Designing a nanobody against the iron-only hydrogenase system regulator

The target is the iron-only hydrogenase system regulator from Bacillota, possibly just one domain of it: MECNIMVVRIGERLGTSPKAQEVLSRFGCSIRARLGLHEAGDECSDEGVLILQLTGEKAEMKALEAALNKLESVKAKLVTLD

Our starting binder is a nanobody, numbered sequentially along its chain: DVQLVESGGGLVQPGGSLRLSCAASESIADIDHMAWYRQGPGEQRELVAVIDTDGEAHYADSVKGRFTISRDNAKNMVYLLMSNLRPEDTAVYYCNRLHGTPWGQGTQVTVSS

Modelled complex:
Amino acid sequence: MECNIMVVRIGERLGTSPKAQEVLSRFGCSIRARLGLHEAGDECSDEGVLILQLTGEKAEMKALEAALNKLESVKAKLVTLD
Amino acid sequence: DVQLVESGGGLVQPGGSLRLSCAASESIADIDHMAWYRQGPGEQRELVAVIDTDGEAHYADSVKGRFTISRDNAKNMVYLLMSNLRPEDTAVYYCNRLHGTPWGQGTQVTVSS
Repeated sequence: MECNIMVVRIGERLGTSPKAQEVLSRFGCSIRARLGLHEAGDECSDEGVLILQLTGEKAEMKALEAALNKLESVKAKLVTLD
Repeated sequence: DVQLVESGGGLVQPGGSLRLSCAASESIADIDHMAWYRQGPGEQRELVAVIDTDGEAHYADSVKGRFTISRDNAKNMVYLLMSNLRPEDTAVYYCNRLHGTPWGQGTQVTVSS
């Protein structure tokens, strides 16, 4: 059983988290589970790190990775464990 | 509702090439991701290729290196250039926005000697 995880680092730049959420919404059918790891502070909904468990086609997972990496202050890496 | 008309399918020998076209009834310029899917006999529809507004494309492993997706936003067209076709590429091919509905009728590609 193949396990596909995307690790996403979201920077503190104003407006980055809403843009990242919009990208995630376009790929919502591919996201089975989502875990937010955020730093304490006033911006409780803005995560410093997201962990996404993905499902479906690898091409879509790579499209999501690329879309997230186009955002300023965002780094995404697809990790496949088999 | 955006209507999608696929064309360009047909019967082709193994190793051959085809170019599929997808005409959209409305502008696709603001659609972030356009895609080609295919459905073989008795199979679920699967994503084959996806392309964003910047022209960045991603492919299923089974077609990587053989298929090329492109889009022409001015003409509201999406294309799939298929080369080095194999019998397992036999399917009805559909275009849509990523995760979109409704589906067009598709275009049949049959690869057989």

Every structure here is modeled, so read each effect on binding as a prediction, not a measurement.

Trial 1. We begin with His58Tyr in CDR2 and His99Val in CDR3, and the calculation strongly disfavors the pair. His58 originally rests against the target's Ala59, Lys62 and Ala63, while His99 touches its Cys29 and hydrogen-bonds to its Glu60. Valine's side chain cannot make that bond, but the variant has no reliable pose, and either change could be responsible.

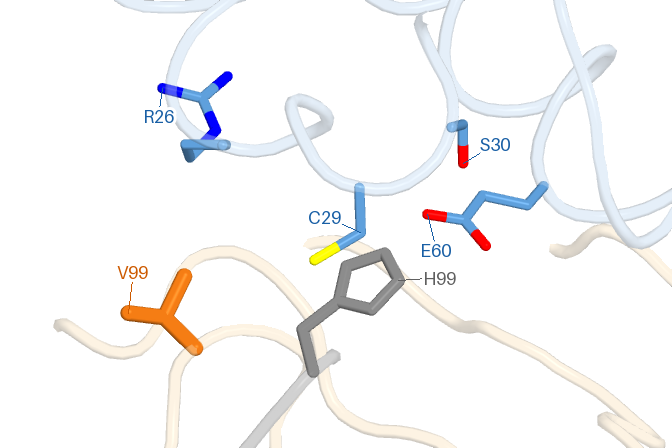
His99Val overlaid on the earlier pose near target Cys29 and Glu60, with the old side chain gray, the new one orange and target residues blue. These views use one predicted model apiece and draw its polar contacts as dashes; some don't hold up in repeat predictions, and the text doesn't count them.

Trial 2. For Asp54Thr in CDR2 with Leu98Gln in CDR3, the predicted effect is strongly negative. Asp54 forms a salt bridge with the target's Lys70, and Leu98 lies against its Phe27 and Glu60. The pair removes a charge and makes a hydrophobic contact polar, and the model finds no convincing complex.

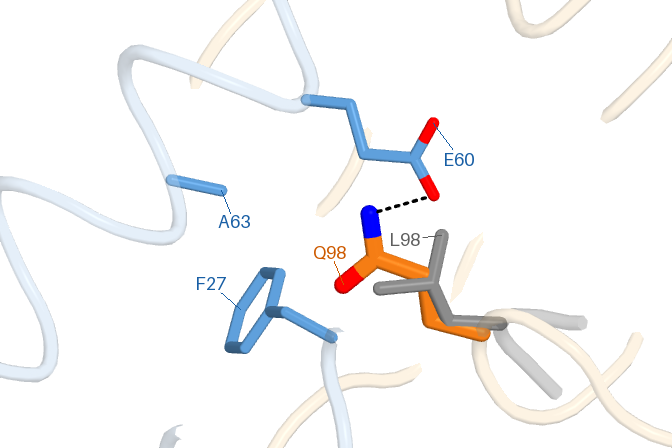
Leu98Gln with target Phe27, Glu60 and Ala63.

Trial 3. Next come Tyr59Pro in CDR2 and His99Asn, which the calculation favors. Binder position 59 only grazes the target's Ala59, before and after. Asn99 keeps the Cys29 contact and the Glu60 hydrogen bond, and adds a bond to the backbone of target Arg26. That may explain the gain, though proline could contribute. Both changes go forward in the best design so far.

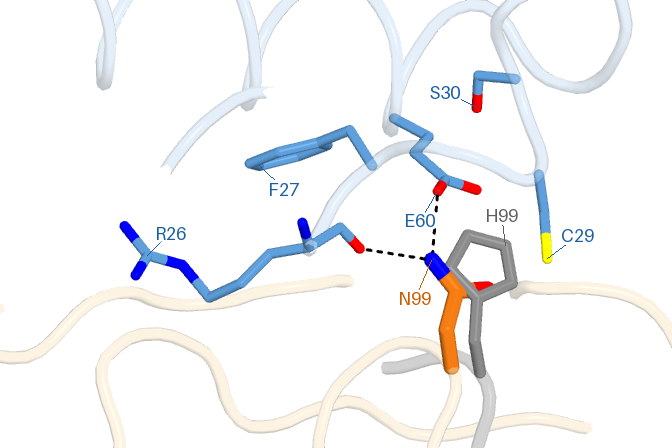
His99Asn with target Arg26, Cys29 and Glu60.

Trial 4. With Asp54Ser, the predicted effect is neutral. The salt bridge to target Lys70 becomes a hydrogen bond, so this position seems not to need a charge. We keep aspartate.

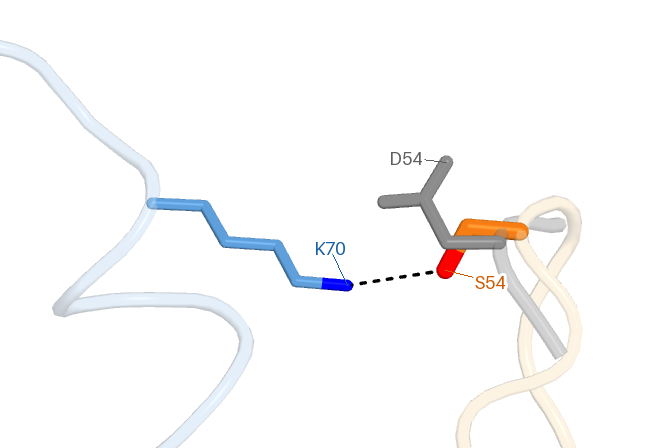
Asp54Ser with target Lys70.

Trial 5. Val50Leu, in CDR2, leaves the prediction about where it is. Valine skims the target's Ala59 and Ala63, whereas the longer leucine reaches its Glu60. The added contact brings no clear benefit, and valine stays.

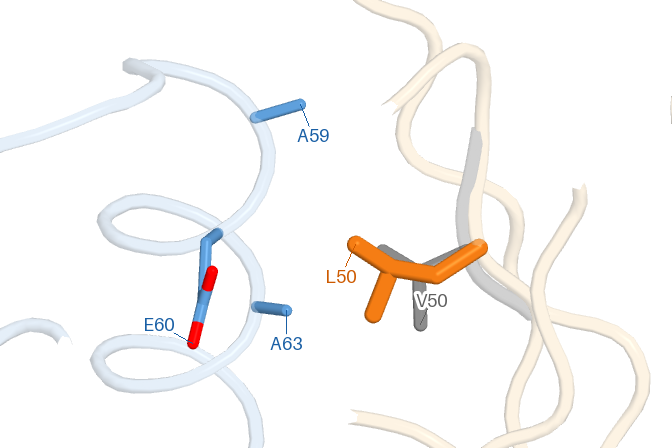
Val50Leu with target Ala59, Glu60 and Ala63.

Trial 6. Now take Glu56Tyr in CDR2 with Leu98Phe: the calculation heavily disfavors them. Glu56 gives up a salt bridge to target Lys70, and a rigid ring replaces the leucine beside target Phe27. Without a dependable pose, we cannot tell whether lost charge or added bulk matters more.

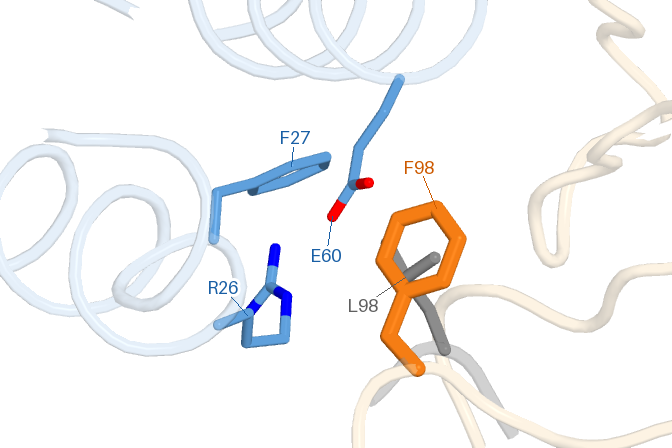
Leu98Phe with target Arg26, Phe27 and Glu60.

Trial 7. Asn99Thr has a strongly negative predicted effect, and no trustworthy pose emerges. Asparagine links the target's Arg26 backbone to its Glu60. Threonine is polar too, but it is shorter and branches next to the backbone, so it probably cannot reach the same partners.

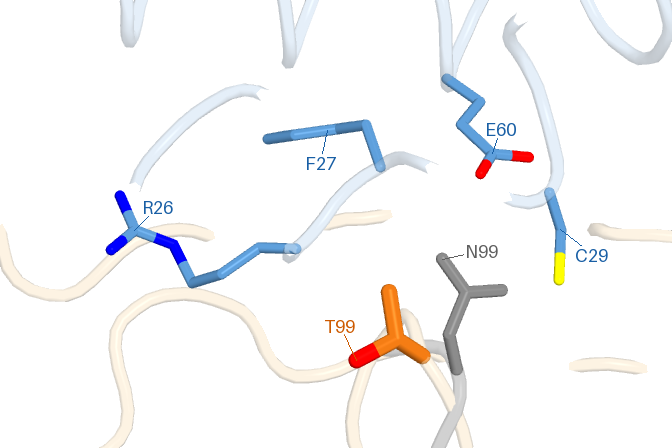
Asn99Thr with target Arg26, Cys29 and Glu60.

Trial 8. We move to CDR1 with His33Glu, and the predicted effect is positive. Histidine only leans on the target's Phe27, while glutamate keeps that contact and forms a salt bridge with the neighboring Arg26. Elsewhere, binder Val50 settles against target Ala63, and binder Glu56 loses its bridge to Lys70. The new charge pair appears to outweigh that loss, and Glu33 joins the best design so far.

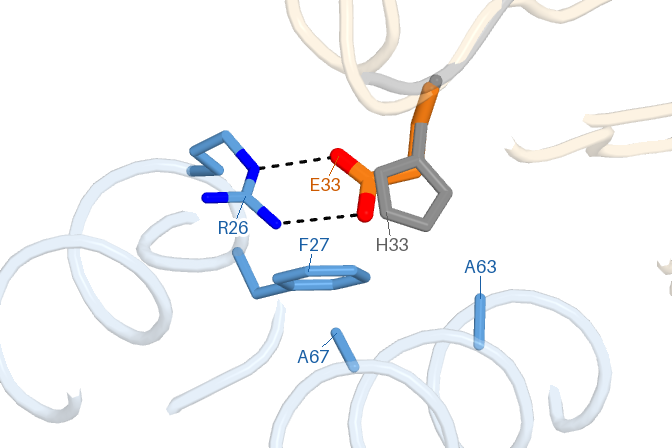
His33Glu with target Arg26 and Phe27.

Trial 9. Glu33Ser together with Pro59Val is strongly disfavored by the calculation. Serine holds no lasting contact with the target, giving up both Arg26 and Phe27, while valine at 59 stays as peripheral as proline. The contacts point to position 33, although the changes are not separated.

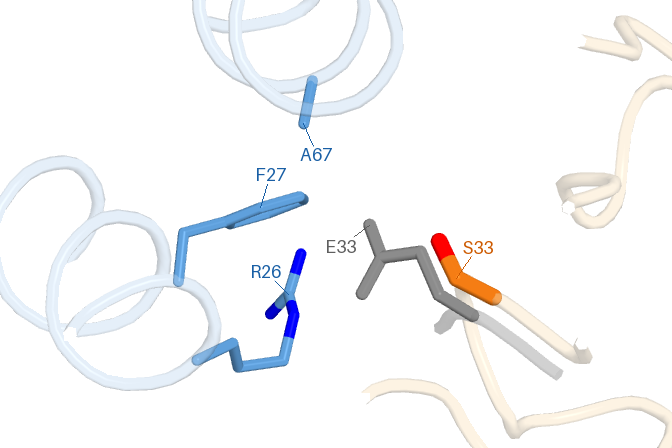
Glu33Ser with target Arg26 and Phe27.

Trial 10. For Asn99Arg, the predicted effect is negative. Arginine still touches the target's Cys29 but loses both hydrogen bonds. You might expect a salt bridge with target Glu60, yet none forms, so an opposite charge nearby seems insufficient without suitable geometry.

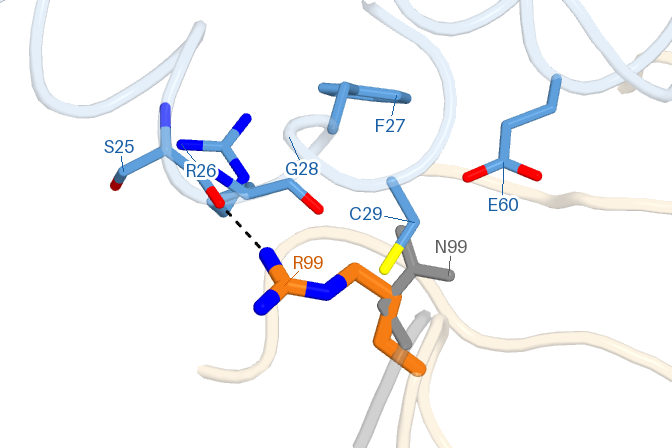
Asn99Arg with target Arg26, Cys29 and Glu60.

Trial 11. Asp54Gln arrives with Asn99Tyr, and the calculation favors the combination. Tyrosine spreads over the target's Arg26, Phe27, Cys29 and Glu60 and hydrogen-bonds to its Ser30 and Glu60, offering both a broad ring and a polar tip. Gln54 exchanges the Lys70 salt bridge for a hydrogen bond to the backbone of target Ala66. Binder Asp52 also gives up its bridge to Lys70 and now lies against target Ala63 and Ala66, while binder Thr53 meets Ala67. Either change may drive the gain, and both enter the best design so far.

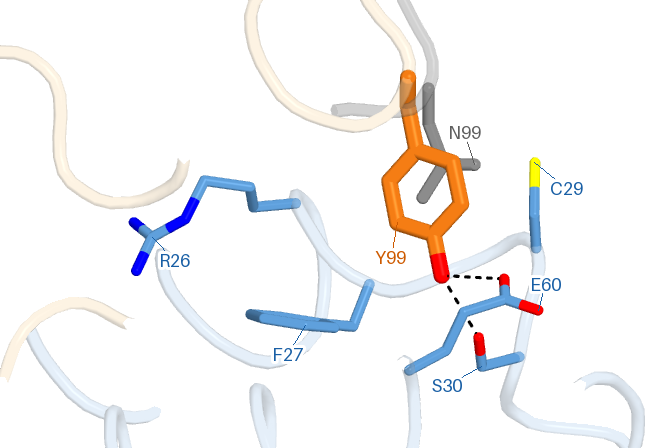
Asn99Tyr with target Arg26, Phe27, Cys29, Ser30 and Glu60.

Trial 12. The calculation disfavors Leu98His. Leucine sits against the target's Phe27, whereas histidine only brushes its Arg26, and binder Tyr99 loses Phe27 as well. A new salt bridge from binder Asp32 to target Lys70 does not make up for this, suggesting that covering Phe27 matters more.

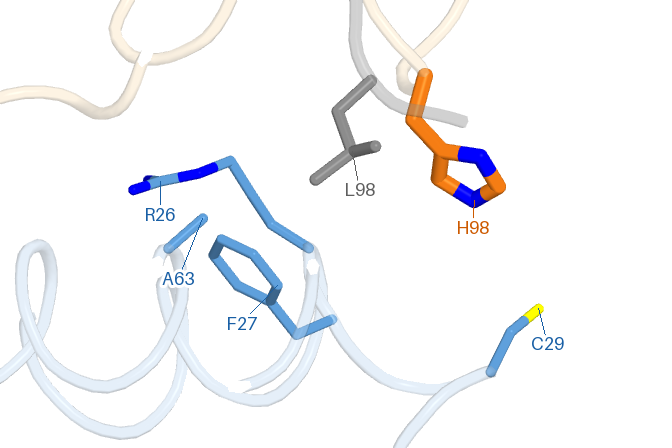
Leu98His with target Arg26 and Phe27.

Trial 13. When we combine Asp32Tyr in CDR1 with Tyr99Ser, the predicted effect is sharply negative. Tyr32 still touches the target's Arg26 but cannot form aspartate's salt bridge. Little Ser99 loses tyrosine's broad footprint and both its hydrogen bonds, and binder Asp52 and Thr53 leave the target's alanines. Both changes remove interactions, so we cannot apportion the loss.

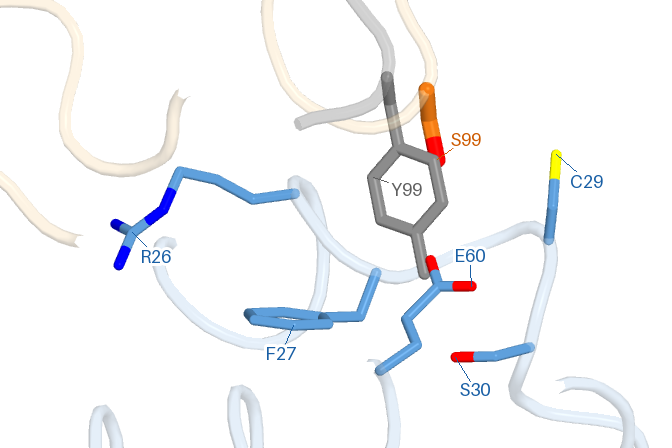
Tyr99Ser with target Arg26, Phe27, Cys29, Ser30 and Glu60.

Trial 14. Val50Ala and Asp52Arg, both in CDR2, are strongly disfavored. In the best design so far, Val50 contacts the target's Ala59, and Asp52 its Ala63 and Ala66. Alanine may leave a gap, and arginine may be too bulky or be repelled by the target's lysines. These remain guesses, since the model settles on no clear pose.

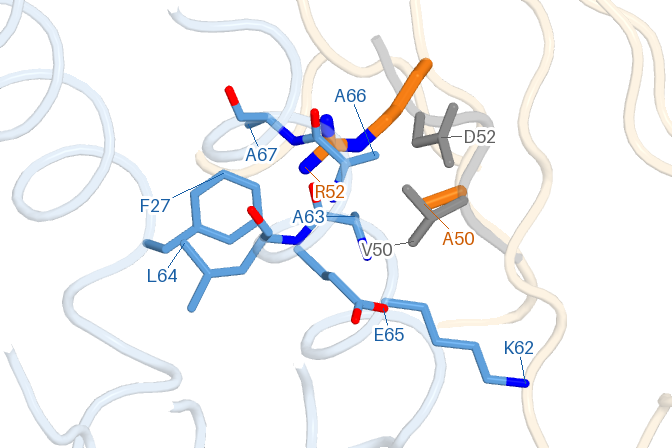
Asp52Arg and Val50Ala overlaid on the earlier pose near target Lys62, Ala63 and Ala66.

Trial 15. Glu33Met, on its own, has a strongly negative predicted effect, with no credible pose. Methionine could in principle cover the target's Phe27, but it cannot form glutamate's salt bridge with Arg26. Together with the histidine and serine variants, this argues that the negative charge is what counts.

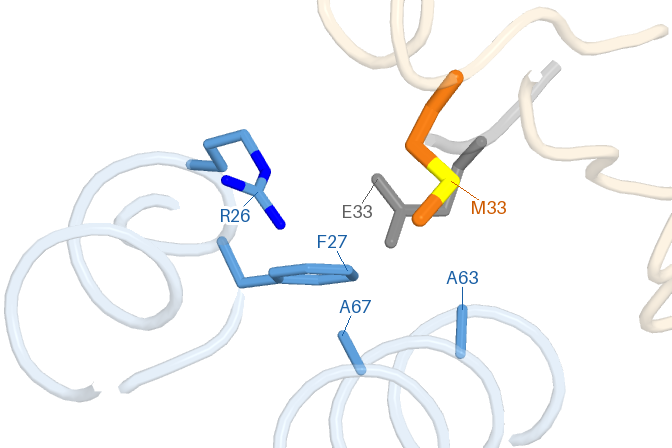
Glu33Met with target Arg26 and Phe27.

Trial 16. The calculation comes down heavily against Gln54Ile with Pro59Phe. Isoleucine loses the hydrogen bond to the target's Ala66 backbone and just skims its Lys70, while Phe59 remains marginal. Binder Asp52 regains its Lys70 salt bridge, but it and Thr53 lose the target's alanines. Binder Asp32 and Glu46 also approach like charges, target Glu22 and Glu57 respectively. Either change could cause this shift.

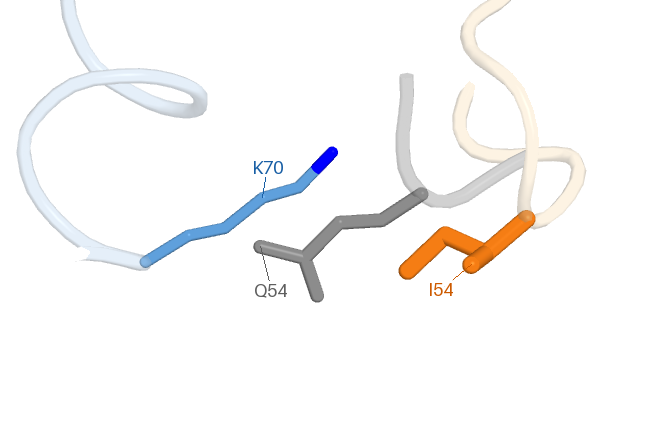
Gln54Ile with target Lys70, the old binder overlaid on the new pose.

Trial 17. For Tyr99Ile, the predicted effect is strongly negative, and the pose is uncertain. Isoleucine has neither the flat ring nor the hydroxyl, so it cannot keep tyrosine's bonds to target Ser30 and Glu60. Hydrophobic bulk alone appears not to suit this site.

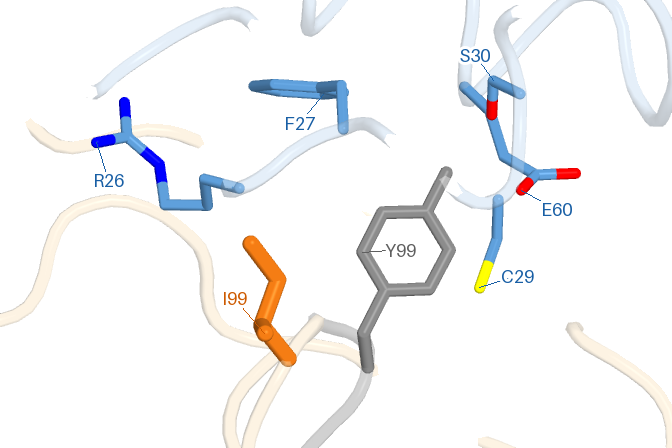
Tyr99Ile overlaid on the earlier pose near target Phe27, Ser30 and Glu60.

Trial 18. Asp52Asn with Leu98Met is strongly disfavored by the calculation. Methionine keeps leucine's contact with the target's Phe27. Asn52, however, leaves target Ala63 and Ala66 and hardly reaches Lys70, and binder Thr53 loses both Ala67 and its hydrogen bond to Lys70. The visible damage is mainly in CDR2, though the contacts do not explain why such conservative changes disturb it so much.

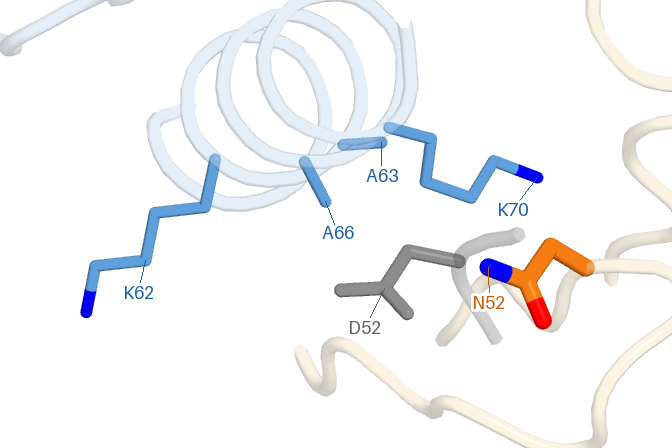
Asp52Asn with target Ala63, Ala66 and Lys70.

The best design overall comes from trial 11. It carries His33Glu, Asp54Gln, Tyr59Pro and His99Tyr, has a confidently modeled interface, and is strongly favored over the start by the calculation.

Its sequence is: DVQLVESGGGLVQPGGSLRLSCAASESIADIDEMAWYRQGPGEQRELVAVIDTQGEAHPADSVKGRFTISRDNAKNMVYLLMSNLRPEDTAVYYCNRLYGTPWGQGTQVTVSS

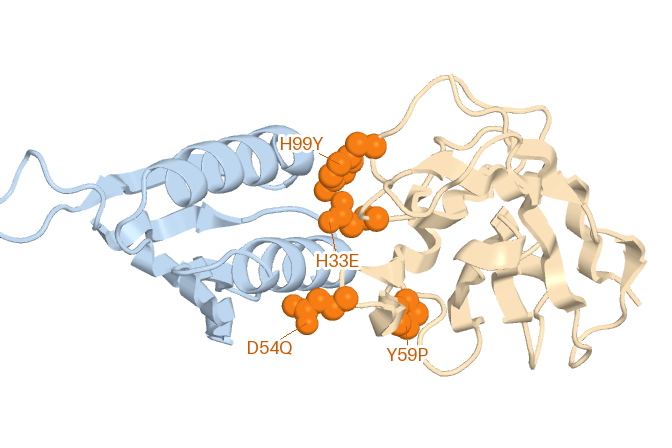
The whole final complex, with the target pale blue, the binder pale orange and side chains that differ from the start as orange spheres.

So what does this target want? The predictions favor acidic side chains at binder positions 32 and 33, facing target Arg26, with the clearest evidence for Glu33. They favor leucine at 98 against target Phe27. At 99 they favor a side chain that hydrogen-bonds to target Glu60, and tyrosine does so while also covering Arg26, Phe27 and Cys29.

In CDR2, the favored arrangement lays Val50, Asp52 and Thr53 along the target's helical alanines 59, 63, 66 and 67, with Thr53 bonding to Lys70 and a polar residue at 54. Salt bridges to Lys70 appear dispensable. The predictions argue against losing the charge at 33, putting histidine at 98, or placing arginine or branched residues such as threonine and isoleucine at 99. More tentatively, they warn against changes that pull CDR2 off that helix.